Q: A tyrosine sits on a target strand that the binder pairs with. What protein is this, and what binds there at the outset?
The target sequence is: MNPHNIPPLSEFRYQTDLQIRFSDVDVLGHVNNTIYLSFYDTGKAWFFSNILDRAIEWSKVETVIANVDCCYIAPIFFGEKVVVHTRCEFISDRSFKLMQVIALKDSGEIKSACETVMVCFDPATQQSIPMPAHWRDALEKSMTK
The starting binder is: SKIYDVRVNFTFYNKDDEILAEVTTEGEYEADTGRLYASASVAFRNLFGIRMTVQIVEILRES

A: The target is a bacterial acyl-CoA thioesterase, and that tyrosine is its Y72. Every structure and binding outcome here is computed, not measured. The 63-residue minibinder runs its fourth strand along target V68 to Y72, while binder Y29 lies against target T63 to I65. Each design edits the baseline, the best binder so far.

Q: What happens with F48L and M52W?

A: The pair is predicted to be severely damaging. Binder F48 contacts target H30 and Y72 through P75, while binder M52 touches target L37 and Y72 and shares a backbone hydrogen bond with C70. The variant has no reliable placement, and neither edit can be singled out.

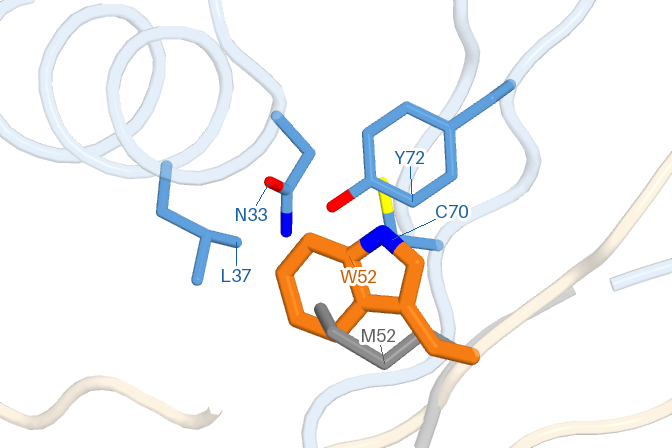
M52W, overlaid on the earlier pose, near target N33, L37, C70 and Y72, with the old side chain gray, the new orange and target residues blue. Only one of the repeated predictions is pictured each time, with dashes for its possible hydrogen bonds; the discussion ignores those that don't recur across predictions.

Q: And A43K with I50T?

A: This design is expected to be a stronger binder and becomes the baseline. Binder position 43 stays out of steady contact, and T50 retains the backbone hydrogen bond to target Y72. The contacts leave the gain unexplained.

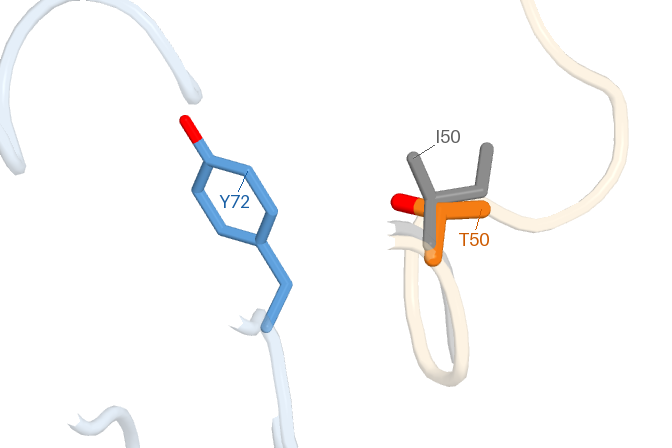
I50T beside target Y72.

Q: How about Y4D and I56M?

A: Together they are predicted to diminish binding sharply. Binder Y4 hydrogen-bonds to target E62 in the baseline, whereas aspartate puts one negative charge near another. M56 rests against target V64 and I65, where isoleucine only grazes I65, and binder R35 loses target D41. Repulsion may contribute, but either edit could be responsible.

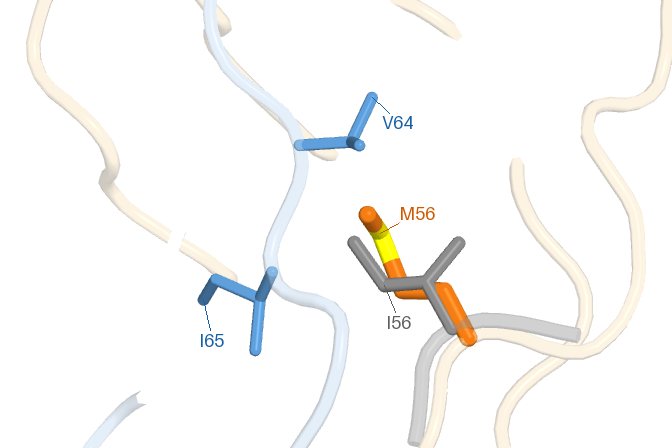
I56M with target V64 and I65.

Q: What does R51L do?

A: It is computed to be highly unfavorable. Binder R51 touches target M1 and forms a salt bridge with D69. Leucine cannot pair with that charge, which may be why no dependable pose emerges.

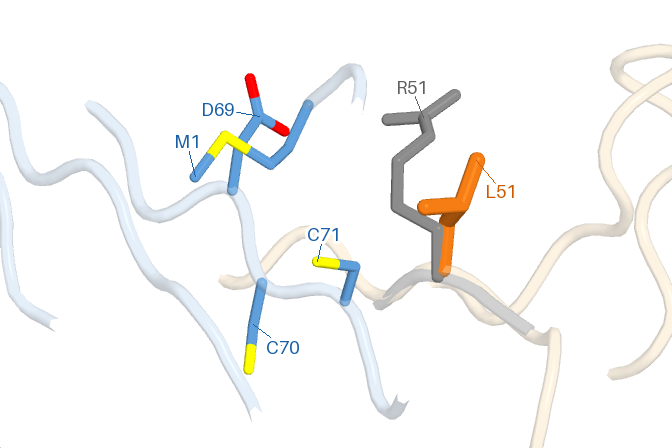
R51L near target M1, D69, C70 and C71.

Q: What about I56F alone?

A: A much weaker binder is expected. The phenylalanine contacts target V64 and A66 and adds a backbone hydrogen bond to A66, so the contacts offer no clear explanation. Both replacements here reach farther than isoleucine and might strain the surrounding fit.

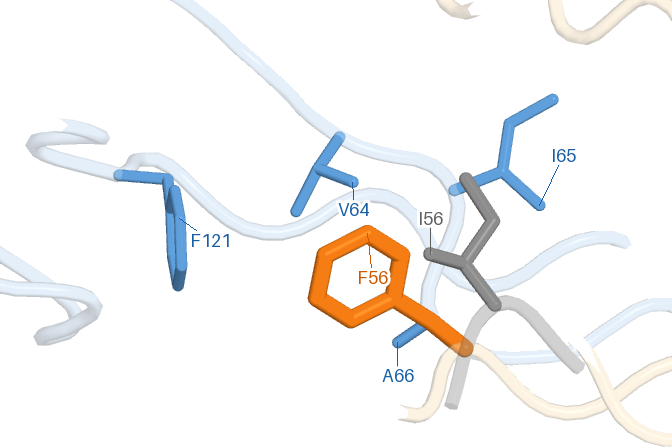
I56F among target V64, I65, A66 and F121.

Q: And Y4H?

A: That edit is predicted to diminish binding greatly. Histidine loses tyrosine's hydrogen bond to target E62 and finds no steady partner. The pose shifts, and binder Y29 loses its side-chain contact with target T63 and its hold on I65. The cost may come from this wider disturbance.

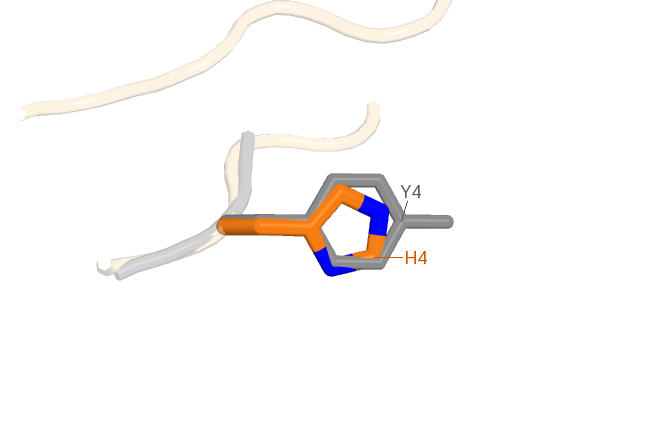
Y4H, with the old binder overlaid on the new pose and no target residue near enough to draw.

Q: How does F48W fare?

A: It is computed to be unfavorable. Tryptophan keeps phenylalanine's contacts with target Y72 through P75 and also reaches Y36. The larger ring may suit the binder's loop less well, though no lost contact shows why.

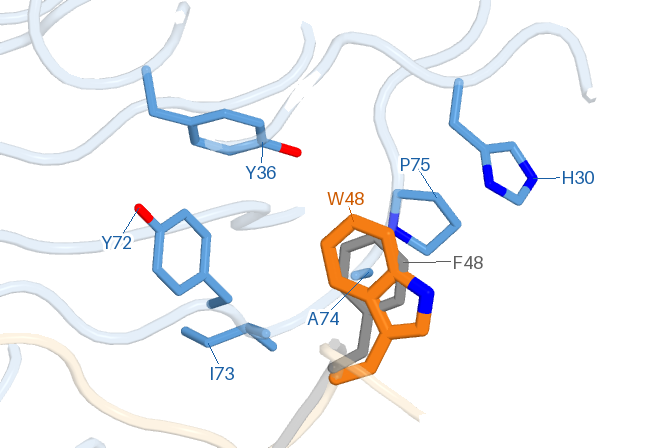
F48W with target H30, Y36, Y72, I73, A74 and P75.

Q: What comes of L36A?

A: The change is predicted to be very damaging. The backbone of binder L36 hydrogen-bonds to target D41, and with alanine the complex cannot be placed with confidence. Alanine has the same backbone atoms, so leucine's bulk may be what holds this third strand in position.

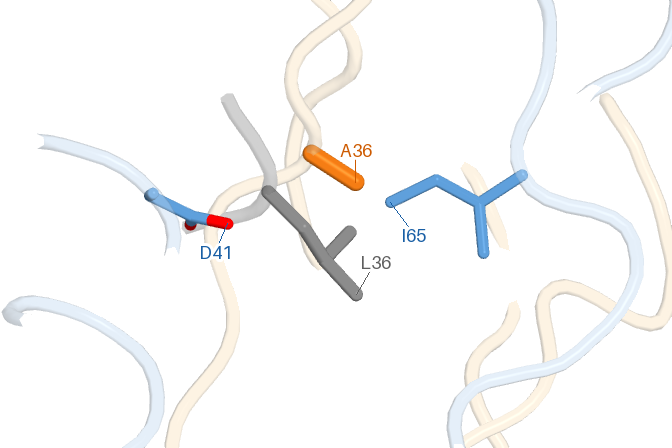
L36A, overlaid on the earlier pose, near target D41 and I65.

Q: What about M52R with T53V?

A: This design is expected to be a far weaker binder, with no trustworthy pose. Arginine brings charge to methionine's greasy spot by target L37 and Y72, while valine removes the hydroxyl from a threonine touching target D69. Either could hurt.

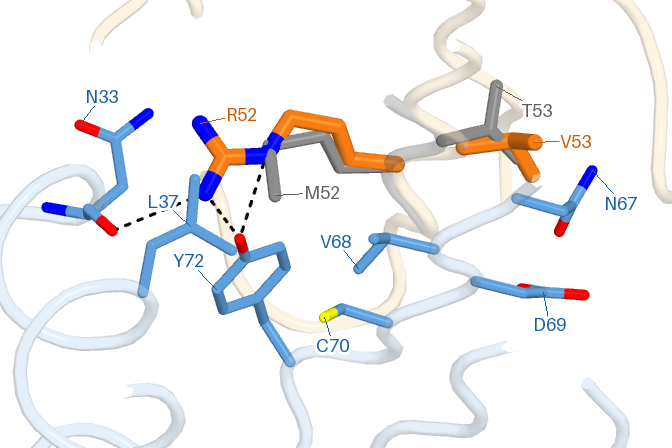
M52R and T53V near target N33, L37, N67, V68, D69, C70 and Y72.

Q: And K2I with Y4L?

A: They are predicted to be tolerated, with about no change, so the baseline stays. Binder K2 only brushes target E62, whereas I2 meets P123, and L4 trades the E62 hydrogen bond for contact with target F121. Binder A40 gains a backbone hydrogen bond to target N33, while binder A31 loses one to target T63 and binder R35 leaves target D41. New nonpolar contacts may offset the losses, so the E62 bond seems replaceable.

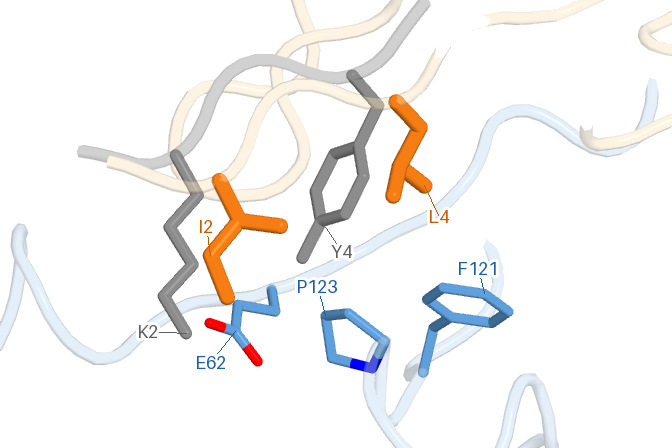
Y4L and K2I with target E62, F121 and P123.

Q: What does G49V do?

A: It is predicted to boost binding and is carried forward. Glycine offers a backbone hydrogen bond to target Y72, and valine instead sets a side chain against N33 and Y72. Binder L47 gives up those same residues, and binder S39 leaves target T34. Meanwhile binder F10 and F12 reach target T34, and binder L36 meets target I65. Valine appears to reseat the binder with more nonpolar contact.

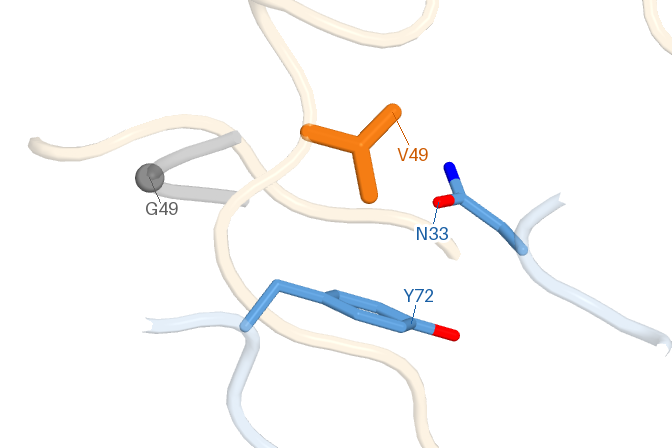
G49V beside target N33 and Y72, with the old binder overlaid on the new pose.

Q: How about M52K by itself?

A: It is computed to be strongly unfavorable. Binder M52 lies against target Y72 and pairs its backbone with C70, but the lysine version finds no convincing placement. Given the tryptophan and arginine designs, this spot probably needs a side chain that is both nonpolar and slim.

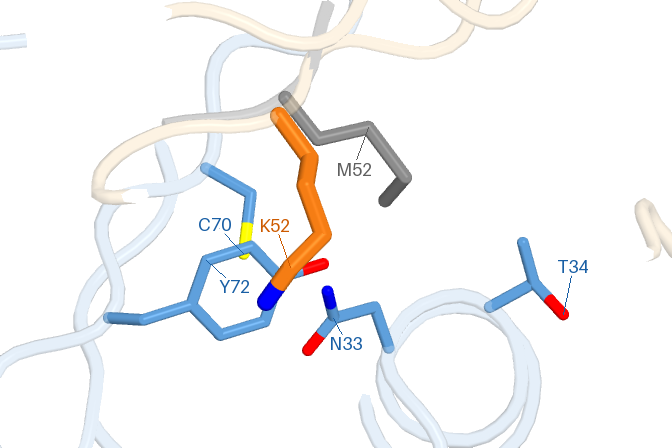
M52K, overlaid on the earlier pose, near target N33, T34, C70 and Y72.

Q: And D32G with R45P?

A: The pair is predicted to be advantageous, giving a new baseline. Binder D32 sits near the like charge of target E62, and glycine removes it. Position 45 has no steady target contact before or after, though proline may stiffen its loop, and binder L47 now touches target P75. Relieved repulsion is plausible, but the credit cannot be divided.

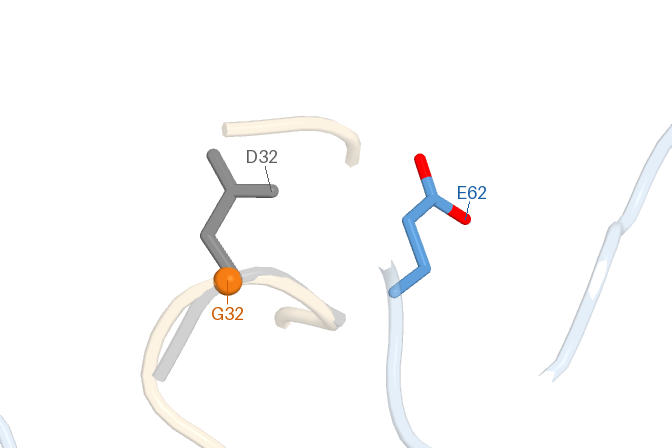
D32G near target E62.

Q: What happens with R35Q and F44Y?

A: A stronger binder is expected, and both edits join the baseline. Binder R35 simply leans on target D41, while glutamine also hydrogen-bonds to its backbone. Position 44 makes no steady contact either way. Binder Y29 and A31 gain hydrogen bonds with target T63, and binder N46 loses target N33. The added polar contacts may explain the gain, though neither edit is isolated.

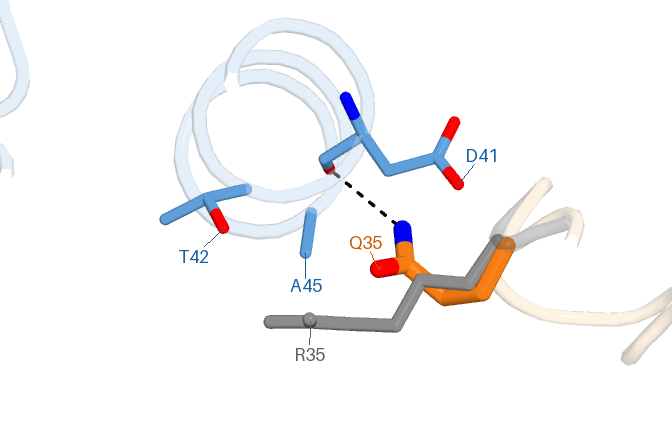
R35Q with target D41, T42 and A45.

Q: What about Y29Q and R51W?

A: Binding is predicted to be greatly diminished. Glutamine keeps tyrosine's contacts with target V64 and I65 but lets go of T63. Tryptophan touches target D69 and C71 without arginine's salt bridge. Binder G32 takes over backbone bonding to target T63 from A31, and binder T33 meets target A45, but binder N46 loses target V31 and binder M52 loses target T34. The missing salt bridge echoes R51L, though Y29Q may share the blame.

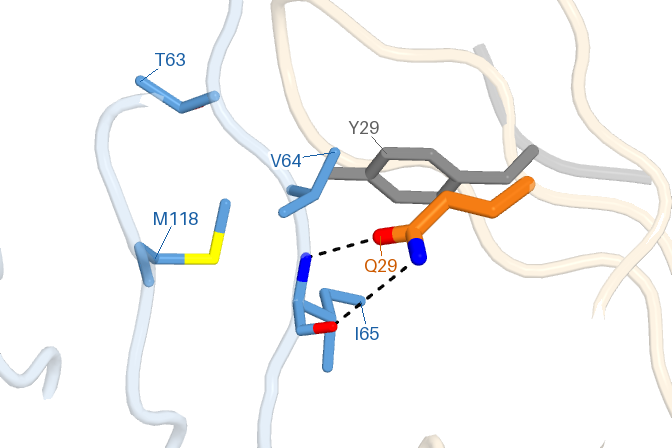
Y29Q with target T63, V64, I65 and M118.

Q: And Q35R with L36M?

A: This combination is computed to be unfavorable. Arginine still touches target D41 but lacks glutamine's hydrogen bond to its backbone. Methionine preserves leucine's contacts with target D41 and I65, while binder G34 loses its backbone hydrogen bond to target K44. This fits a preference for glutamine, although methionine may also contribute.

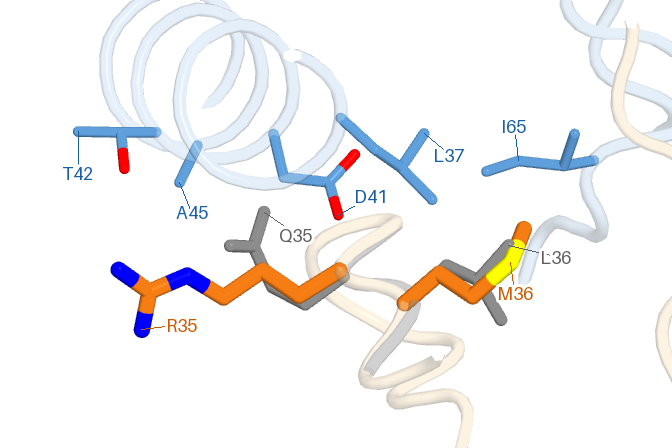
L36M and Q35R near target L37, D41, T42, A45 and I65.

Q: Which design comes out best overall?

A: The one carrying D32G, R35Q, A43K, F44Y, R45P, G49V and I50T. It is expected to be a far stronger binder than the start, and its modelled interface is confident.
Its sequence is: SKIYDVRVNFTFYNKDDEILAEVTTEGEYEAGTGQLYASASVKYPNLFVTRMTVQIVEILRES

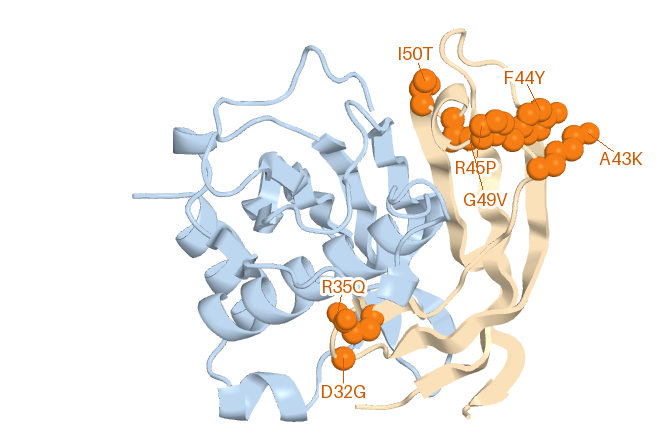
The whole final complex, with the target pale blue, the binder pale orange and side chains that differ from the start as orange spheres.

Q: So what does this target want from a binder?

A: The predictions favor a strand whose backbone pairs with target Y72, C70 and V68, through binder positions 50, 52 and 54. In that stretch they favor valine at 49 against target N33 and Y72, arginine at 51 for target D69, and slim, nonpolar methionine at 52.

Around that strand, the favored design sets binder Y29 against target T63 to I65, and binder F10 and F12 against target T34. It meets target D41 with a neutral hydrogen-bonding glutamine at 35 and the backbone of a sizeable nonpolar residue at 36. Support for Y29 and Q35 comes from paired edits, and F10 and F12 are never varied.

The predictions argue against acidic residues near target E62, charge or a bulky ring at binder 52, and losing the charge at 51. They also disfavor alanine at 36, histidine at 4, and larger side chains at 48 or 56, where added contacts come with weaker predicted binding.